# Swapping side chains in a calmodulin minibinder

The target is calmodulin: MTHLYDLQEFKEAFALFDKDGDGTITIKELGMVMRSLGQNPSQQDLKEMIKEVDFDGNGMIDFNEFLALMANKLRDTDLEEEYITAFKIFDRDGDGLLSAQELKHVLINMGEKLSDQDVEDMIHEVDSDGDGQITLEEFIKLLNWK

The starting binder is: SPVLYAVMFNAAFSRIAKEAKRLSKKNKSARIFLLMLMYLFNTAFYRVMNGDPEAEKYLNLMVAVYILLRDFLRKLKEEEEEEEEENQ

Computed backbone of the complex, before any changes:
């Protein structure tokens, strides 16, 4: 997988913060976004977050800084290491196998326009031996959409 | 700060997840895959935002899931183009 990013994607993401379109993310705008996500950061919390990434020292994040932060993090991320973390999020009883029932429960609780039969059909396709257990290897294949 | 990165990637993920949802409406397997990615991302996001001691690990998962979603979206767009060619 390439780590190429679409500049338009990041422009659109940046626009969610930069509500007045002046090309910067201010402490106020960061706070507004975080509150829309159900958080209540203090002014000091917001200042510290921006200070960590504000190389110019102007108290704001411009688009080029935003882009550089996002691109660097994408470049530094290794998908192979993260599949195990993903599996553990689904494997709630920690036995090293993901039950088809655990997966079904998660997908139905996400509440989209899927019937129980749709979910059972997909689980049946990935559960190669039909024992109701999904191995890490099967899970990785499921996450590699092909 | 993992929180700042998490908020930034949440904005990017939300944008492309919306497009992926639109493109996957008629493909059951694609919808299920998208739901799995959204669950992983949202779970990791809230662990970072709630101050989980392993927040860096969950931030890394968020970024990995974002990469997977971008690859998925690219493939959905390729499928749409192929269908249009077949219908001509």
């Amino acid at each position: 997988m390439t780590h190429l990013y679409d500049l338009q994607e990041f422009k659109e993401a940046f626009a969610l913060f930069d509500k007045d379109g002046d090309g910067t993310i201010t402490i106020k705008e960061l706070g507004m976004v975080m509150r829309s996500l159900g958080q209540n950061p203090s002014q000091q919390d917001l200042k510290e977050m921006i200070k960590e990434v504000d190389f110019d020292g102007n108290g704001m994040i411009d688009f080029n800084e935003f882009l550089a932060l996002m691109a660097n993090k994408l470049r530094d991320t290794d998908l192979e290491e993260e599949y195990i973390t993903a599996f553990k999020i689904f494997d709630r009883d920690g036995d090293g196998l993901l039950s088809a029932q655990e997966l079904k429960h998660v997908l139905i609780n996400m509440g989209e326009k899927l019937s129980d039969q749709d979910v059972e059909d997909m689980i049946h396709e990935v559960d190669s031996d039909g024992d109701g257990q999904i191995t890490l290897e099967e899970f990785i294949k499921l996450l590699n959409w092909k | 700060s993992p929180v700042l990165y998490a908020v930034m990637f949440n904005a990017a993920f939300s944008r492309i997840a919306k497009e992926a949802k639109r493109l996957s409406k008629k493909n059951k397997s694609a919808r299920i895959f998208l739901l799995m990615l959204m669950y992983l991302f949202n779970t990791a996001f809230y662990r970072v935002m709630n101050g989980d001691p392993e927040a860096e690990k969950y931030l890394n998962l968020m970024v990995a899931v974002y990469i997977l979603l971008r690859d998925f979206l690219r493939k959905l767009k390729e499928e749409e183009e192929e269908e249009e060619e077949e219908n001509q």

Nothing here was measured in a lab: every structure and every outcome is a computed prediction.

## Met8 to Trp, Ala11 to Ile, Ile16 to His

The first mutant has tryptophan in place of Met8, isoleucine in place of Ala11 and histidine in place of Ile16, all in the binder's first helix. Met8 rests against target Phe66, Leu69 and Met70, Ala11 against target Ala13, Leu16 and Phe17, and Ile16 against target Glu9.

One would expect this mutant to bind about as tightly as the parent sequence, which stays. Trp8 reaches target Phe14, Phe17 and Ile25 but leaves Leu69, while Ile11 loses target Leu16. The pocket seems to have room for a large ring, though gains and losses may cancel.

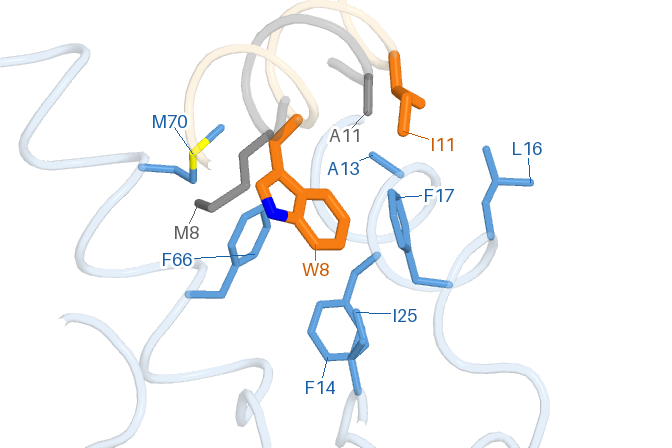
Trp8 and Ile11 near target Phe17 and Phe66, with old side chains gray, new ones orange and target residues blue. Each close-up shows one of several predicted models, with close polar atoms joined by dashes; some don't hold up in repeat predictions, and the text doesn't count them.

## Tyr5 to Glu, Val63 to Pro

Glutamate goes in place of Tyr5, which lies against target Leu69 and Lys73. Proline goes in place of Val63, a third-helix residue touching target Lys73, Leu74 and Thr77.

Predicted binding rises, and this becomes the parent sequence. Glu5 keeps Leu69 and forms a salt bridge with Lys73, whereas Pro63 only grazes its neighbors. The charge pair is a plausible reason, but neither swap is tested alone.

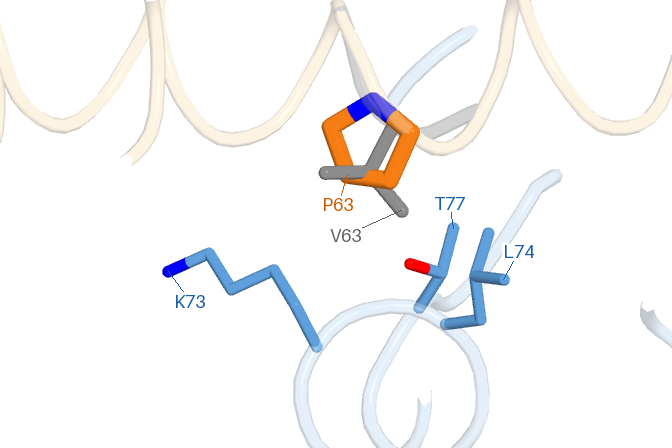
Proline in place of Val63, beside target Lys73, Leu74 and Thr77.

## Met8 to Phe, Ala12 to Leu, Phe33 to Arg

This mutant carries phenylalanine in place of Met8, leucine in place of Ala12 and, in the second helix, arginine in place of Phe33. Met8 now touches target Ile61, Phe66 and Leu69; Ala12 touches target Phe10; and Phe33 touches target Leu142, Leu143 and Trp145.

Its modelled binding is stronger than that of the parent sequence, so all three swaps carry forward. Phe8 adds target Phe17, Ile25 and Met70, and Leu12 adds target Ala13 and Met70. Arg33 pairs with target Glu125 and hydrogen-bonds to the Leu142 backbone. Fuller hydrophobic packing and the polar links could each contribute.

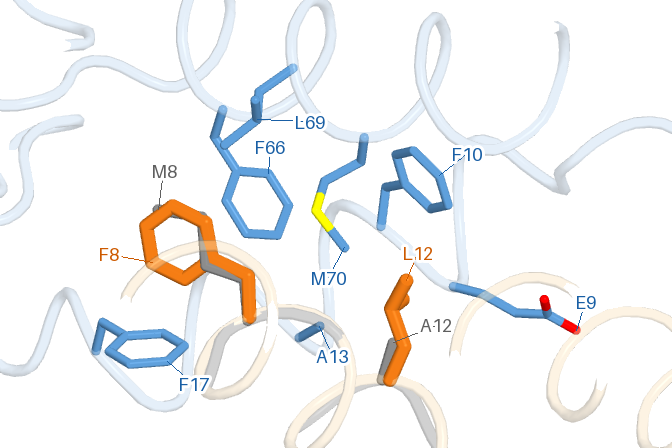
Phe8 and Leu12 among target Phe10, Phe17, Phe66 and Met70.

## Leu35 to Ile, Tyr39 to Phe, Arg74 to Gly

Here we have isoleucine in place of Leu35, phenylalanine in place of Tyr39 and glycine in place of Arg74. Leu35 meets target Met110 and Glu112, Tyr39 sits among target Ile89, Phe90, Val106 and Met110, and Arg74 has no lasting contact.

The prediction shows essentially no change in binding, and the swaps are dropped. Ile35 trades Glu112 for target Leu114. Phe39 keeps the tyrosine's neighbors, suggesting that the ring matters more than the hydroxyl.

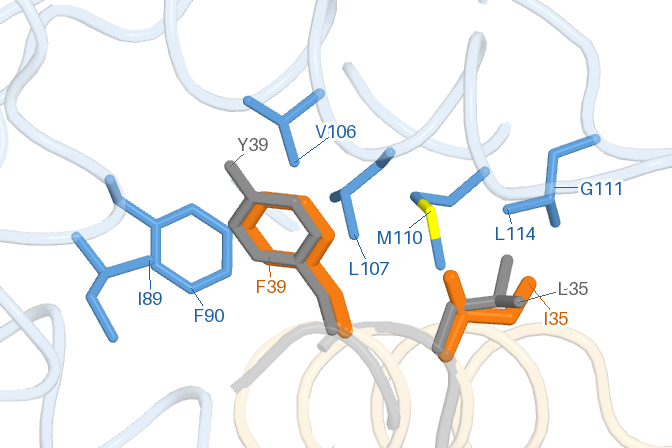
Phe39 and Ile35 near target Phe90, Val106, Met110 and Leu114.

## Arg15 to Leu, Leu68 to Ile

Leucine goes in place of Arg15, which leans on target Leu16, and isoleucine in place of Leu68, which touches target Leu79 and Tyr83.

The mutant would be expected to bind about as well as the parent sequence, which is retained. Leu15 spreads over target Glu12, Ala13 and Leu16, and Ile68 keeps the same partners. A positive charge at position 15 appears dispensable.

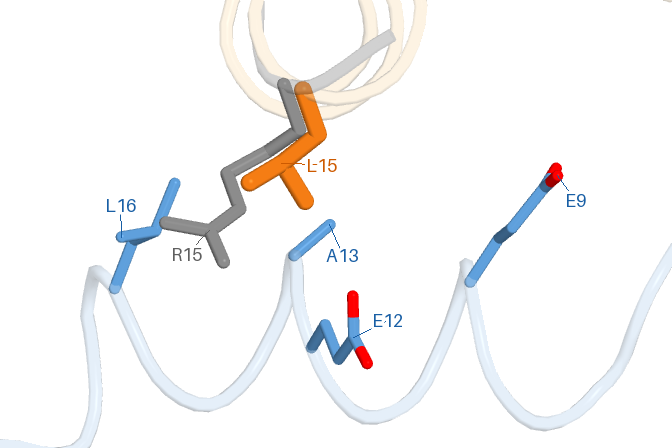
Leucine in place of Arg15, near target Glu12, Ala13 and Leu16.

## Glu5 to Asp, Leu40 to Lys

The swaps are aspartate in place of Glu5, the partner of target Lys73, and lysine in place of Leu40, which nestles among target Ala86, Ile89, Phe90 and Leu143.

Predicted binding drops sharply, and both are discarded. Asp5 preserves the salt bridge, but Lys40 keeps only Ala86. Burying a charge among hydrocarbons costs it its surrounding water without compensation, making lysine the likelier cause.

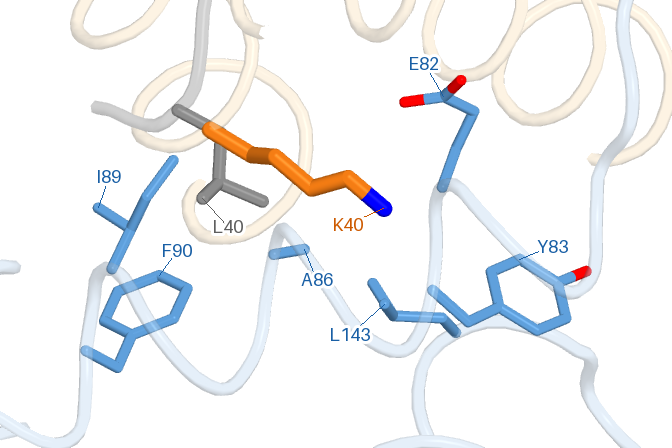
Lysine in place of Leu40, with target Ala86, Ile89, Phe90 and Leu143.

## Ile32 to Leu, Ala64 to Leu

Leucine goes in place of both Ile32, which contacts target Leu114, Val119 and Met122, and Ala64, which contacts target Glu82.

Modelled binding is on par with that of the parent sequence, so neither is kept. Leu32 adds target Leu107 and Asp118, and Leu64 adds target Tyr83, while some other third-helix contacts lapse. Touching more residues need not improve a design.

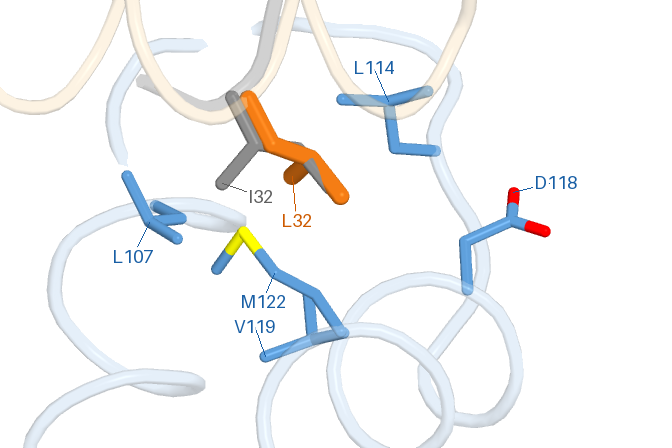
Leucine in place of Ile32, among target Leu107, Leu114, Val119 and Met122.

## Leu35 to Met, Phe45 to Leu

This mutant has methionine in place of Leu35, beside target Met110 and Glu112, and leucine in place of Phe45, which only brushes target Leu37.

No real change in binding is predicted, and the parent sequence stands. Flexible Met35 extends to target Leu107 and Leu114, while Leu45 makes no stable contact. Position 35 seems to accept varied hydrophobic shapes.

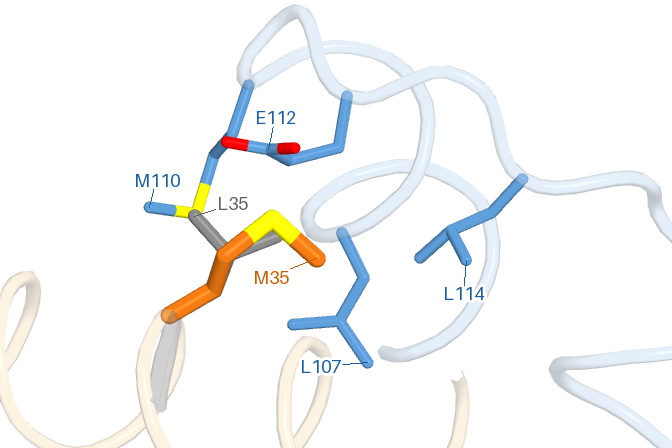
Methionine in place of Leu35, with target Leu107, Met110, Glu112 and Leu114.

## Tyr58 to Arg, Ile67 to Val, Asp71 to Glu

The third helix receives arginine in place of Tyr58, valine in place of Ile67 and glutamate in place of Asp71. Tyr58 covers target Thr85 and Ile89, Ile67 touches target Leu74 and Thr77, and Asp71 has no regular partner.

One would expect weaker binding than with the parent sequence, so these are set aside. Arg58 loses the tyrosine's contacts, Val67 touches target Leu4 instead of its old partners, and Glu71 just brushes target His3. Lost packing at either 58 or 67 could be responsible.

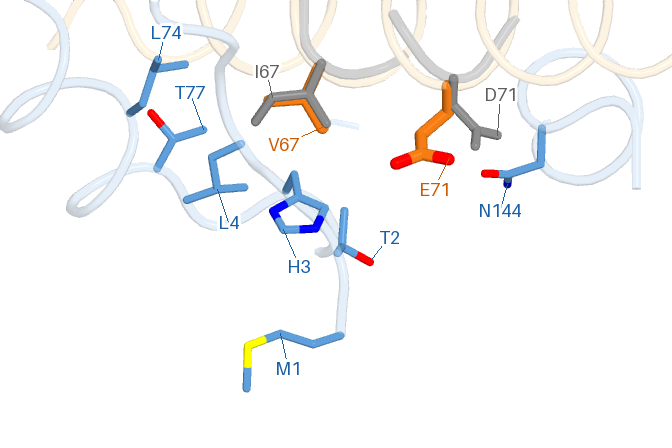
Val67 and Glu71 with target His3, Leu4, Leu74 and Thr77.

## Lys21 to Gly, Met36 to Leu, Ala64 to Ser

Glycine goes in place of Lys21, leucine in place of Met36 and serine in place of Ala64. Lys21 grazes target Glu112, Ala64 touches target Glu82, and Met36 reaches into a pocket of target Leu103, Leu107, Phe139, Leu142 and Leu143.

Computed binding falls, and the parent sequence stays. Leu36 gains target Phe90 but loses Leu103, Leu107 and Phe139, so methionine's reach may matter. Ser64 still touches Glu82. Gly21 contacts nothing and could also loosen its helix.

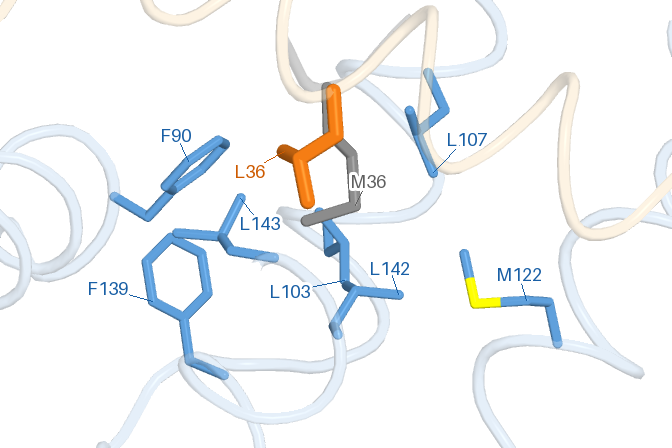
Leucine in place of Met36, with target Phe90, Leu103, Leu107 and Phe139.

## Val7 to Phe, Lys21 to Arg, Leu40 to Lys

Next come phenylalanine in place of Val7, arginine in place of Lys21 and lysine in place of Leu40. Val7 touches target Phe17 and Leu37, Lys21 lies near target Glu112, and Leu40 occupies the patch around target Ile89 and Phe90.

This mutant's predicted binding is far weaker than that of the parent sequence, and it is dropped. Phe7 adds target Val33, Met34 and Gln39, and Arg21 pairs with Glu112, but Lys40 now lies against target Phe90 and Phe139. Both Lys40 mutants fare badly, which points toward the buried charge.

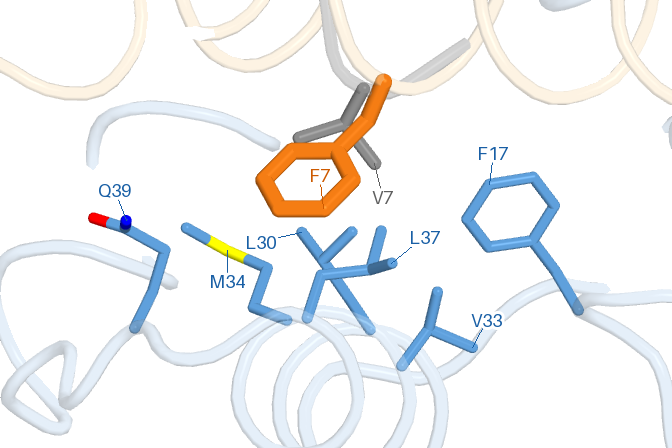
Phenylalanine in place of Val7, among target Phe17, Val33, Met34 and Leu37.

## Phe9 to Tyr, Ile32 to Thr, Asn60 to Gln

The swaps are tyrosine in place of Phe9, threonine in place of Ile32 and glutamine in place of Asn60. Phe9 lies on target Met70, Lys73 and Leu74, Ile32 lies on target Leu114, Val119 and Met122, and Asn60 hydrogen-bonds to target Lys73.

The predicted change is a large loss of binding, so none is kept. Tyr9 retains only Met70, and Gln60 disengages. Thr32 hydrogen-bonds to target Glu125 but leaves Leu114 and Val119. Added hydroxyls probably suit these greasy sites poorly, though any of the swaps could contribute.

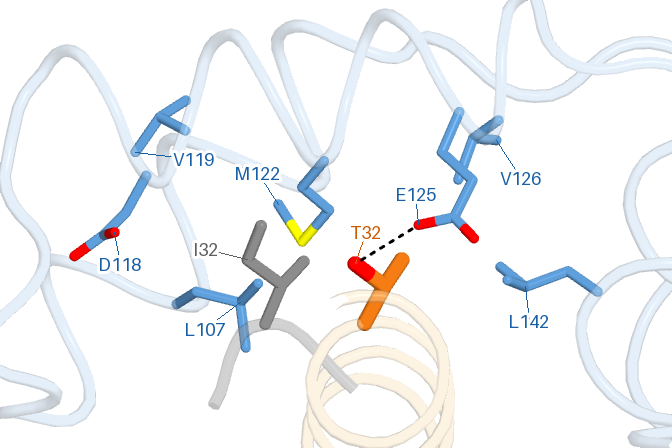
Threonine in place of Ile32, near target Val119, Met122 and Glu125.

## Leu37 to Met, Ala64 to Thr

Methionine goes in place of Leu37, which skims target Leu143, and threonine in place of Ala64, next to target Glu82.

The mutant would be expected to bind much more weakly, and the parent sequence remains. Met37 still skims Leu143, and Thr64 adds target Leu79. The contacts do not explain so large a loss. Threonine's branching may strain the helix, but simple bulk is unlikely, since leucine was tolerated at 64.

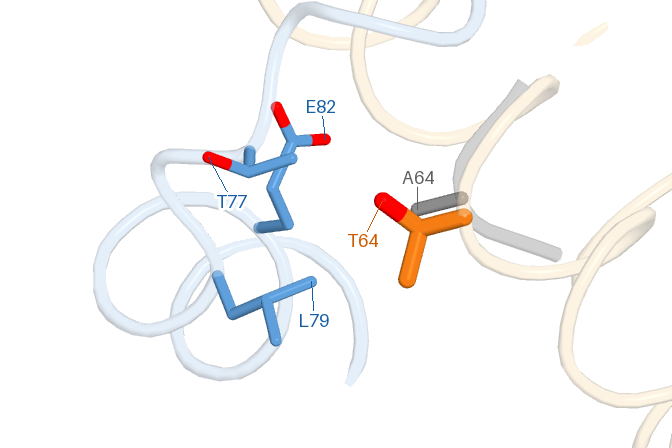
Threonine in place of Ala64, beside target Thr77, Leu79 and Glu82.

## Ser1 to Thr, Arg15 to Asp, Leu61 to Arg

This mutant has threonine in place of Ser1, aspartate in place of Arg15 and arginine in place of Leu61. Ser1 makes a backbone hydrogen bond with target Glu52, Arg15 touches target Leu16, and Leu61 sits against target Ala86.

Modelled binding drops steeply, and the swaps are discarded. Thr1 keeps its hydrogen bond, but Asp15 brings negative charge close to target Glu12. Arg61 makes only glancing contacts, and binder Tyr39, Leu40 and Thr43 all lose target Ile89. Repulsion and disturbed packing are both plausible causes.

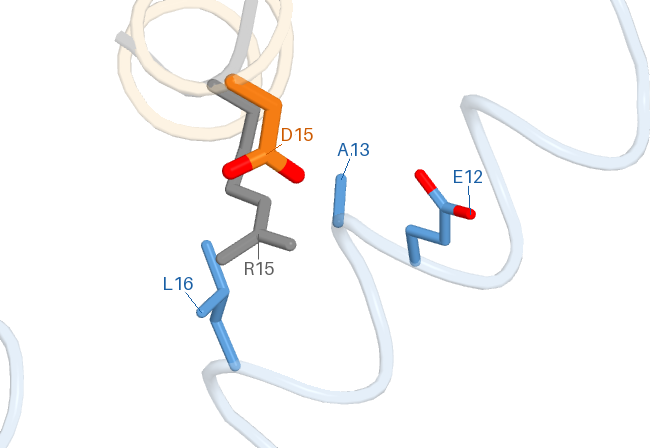
Aspartate in place of Arg15, near target Glu12, Ala13 and Leu16.

## Leu59 to Gln, Arg70 to Tyr

Glutamine goes in place of Leu59, currently without a firm contact, and tyrosine in place of Arg70, which touches target Tyr5 and pairs with target Glu9.

Predicted binding roughly matches that of the parent sequence, which is retained. Gln59 brushes target Lys73, and Tyr70 lies along target His3, Leu4 and Tyr5. Binder Arg15 takes over the salt bridge to Glu9, perhaps offsetting its loss.

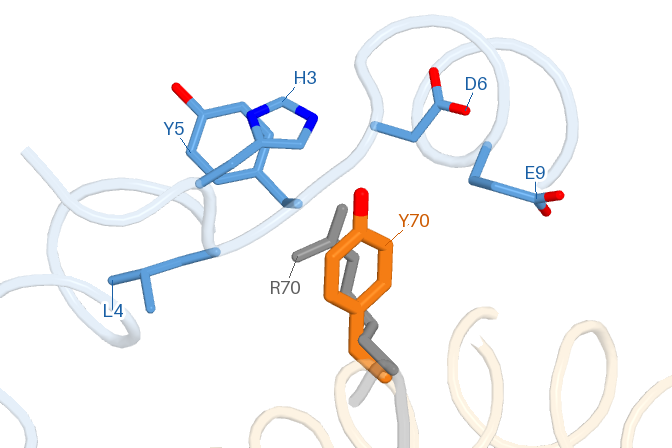
Tyrosine in place of Arg70, with target His3, Leu4, Tyr5 and Glu9.

## Val3 to Gly, Pro63 to Ala, Ala64 to Gly

Here we have glycine in place of Val3, alanine in place of Pro63 and glycine in place of Ala64. Val3 touches target Met49, Pro63 grazes target Lys73, Leu74 and Thr77, and Ala64 touches target Glu82.

The prediction shows an increase in binding, and this becomes the parent sequence. Contacts offer little explanation: Gly3 has none, Ala63 and Gly64 only brush the target, and binder Glu56 replaces Glu5 as the partner of Lys73. Removing a mid-helix proline may let the third helix settle better.

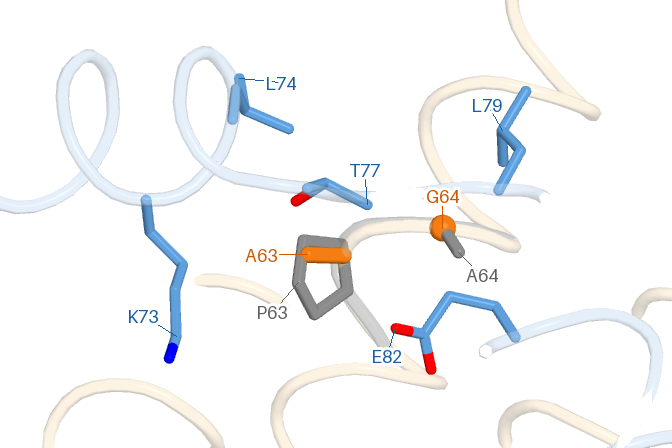
Ala63 and Gly64 near target Lys73, Leu74, Thr77 and Glu82.

## Ile16 to Tyr, Arg33 to Ser, Ile67 to Leu

Tyrosine goes in place of Ile16, serine in place of Arg33 and leucine in place of Ile67. Ile16 touches target Glu9, Arg33 pairs with target Glu125, and Ile67 rests on target Leu74 and Thr77.

One would expect much the same binding, so the parent sequence stands. Tyr16 hydrogen-bonds to Glu9, and Leu67 keeps both partners. Ser33 gives up the salt bridge but still hydrogen-bonds to the backbone of target Leu142, suggesting that the charge pair is not essential.

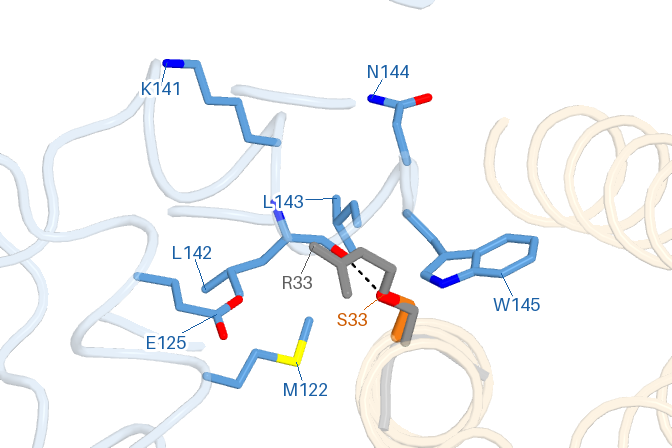
Serine in place of Arg33, with target Glu125, Leu142 and Trp145.

## Leu35 to Phe, Leu68 to Thr, Glu79 to Arg

The swaps are phenylalanine in place of Leu35, threonine in place of Leu68 and arginine in place of Glu79. Leu35 meets target Met110 and Glu112, Leu68 meets target Leu79 and Tyr83, and Glu79 skims target Trp145.

Computed binding stays level, and none carries forward. Phe35 keeps its neighbors, Thr68 exchanges packing for a hydrogen bond to Tyr83, and Arg79 lies against Trp145. These sites seem accommodating.

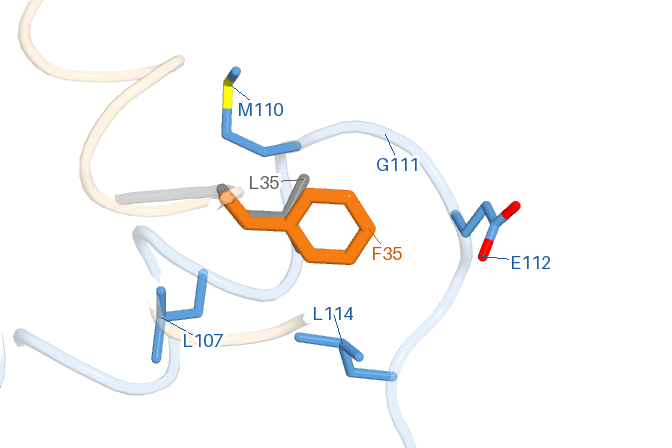
Phenylalanine in place of Leu35, beside target Met110 and Glu112.

## Ser1 to Leu, Arg31 to Asn

Leucine goes in place of Ser1, whose backbone hydrogen-bonds to target Glu52, and asparagine in place of Arg31, which pairs with target Glu112.

Modelled binding is comparable to that of the parent sequence, which is unchanged. Leu1 simply leans on Glu52, and Asn31 brushes target Leu114. Both polar links disappear, so they probably contribute little, as is common where water competes.

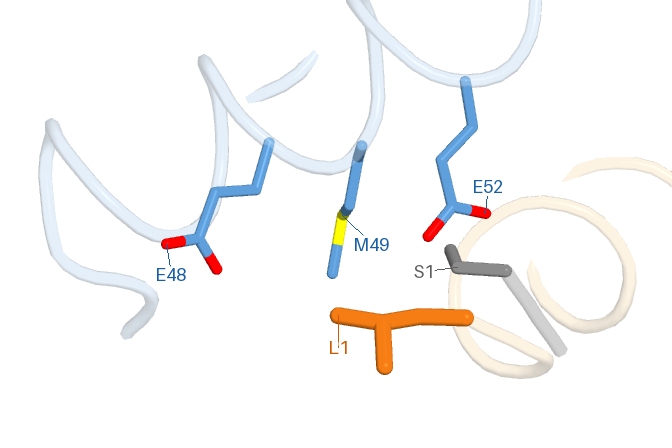
Leucine in place of Ser1, near target Glu48, Met49 and Glu52.

## What calmodulin wants from a binder

The best design overall is the mutant that introduced Gly3, Ala63 and Gly64, and it also inherits Glu5, Phe8, Leu12 and Arg33. It is predicted to bind far better than the starting binder, with a confidently modelled interface.

Its sequence is: SPGLEAVFFNALFSRIAKEAKRLSKKNKSARIRLLMLMYLFNTAFYRVMNGDPEAEKYLNLMAGVYILLRDFLRKLKEEEEEEEEENQ

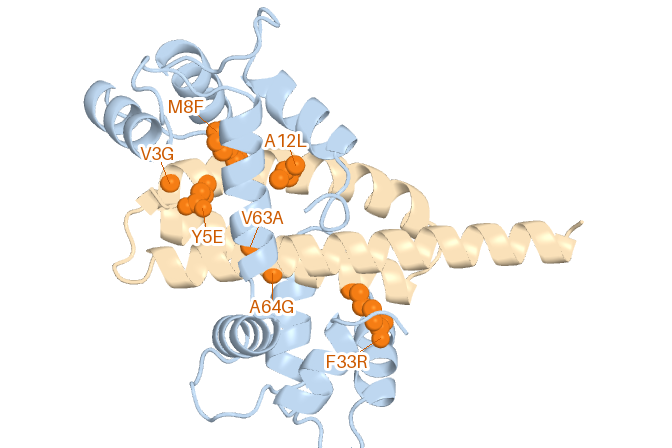
The final complex, with the target pale blue, the binder pale orange and side chains that differ from the start as orange spheres.

The predictions favor hydrophobic side chains in two regions. In the binder's first helix, Leu4, Val7, Phe8, Phe9 and Leu12 cover the surface around target Phe10, Phe17, Ile61, Phe66 and Met70. In the second, Ile32, Met36, Tyr39 and Leu40 cover the one around target Ile89, Phe90, Met122 and Leu143. The preferred pattern is isoleucine or leucine at 32, a long flexible chain at 36, a ring at 39 and leucine at 40, with varied hydrophobic residues tolerated at 35.

Along the third helix, the predictions favor keeping Tyr58, Leu61 and isoleucine or leucine at 67, with small residues at 63 and 64 in the best design. Individual salt bridges appear replaceable.

The clearest thing to avoid is lysine at 40. Aspartate at 15, arginine at 61, tyrosine at 9 and threonine at 32 or 64 also accompany large predicted losses. Because swaps always come in groups, each of these preferences remains an inference.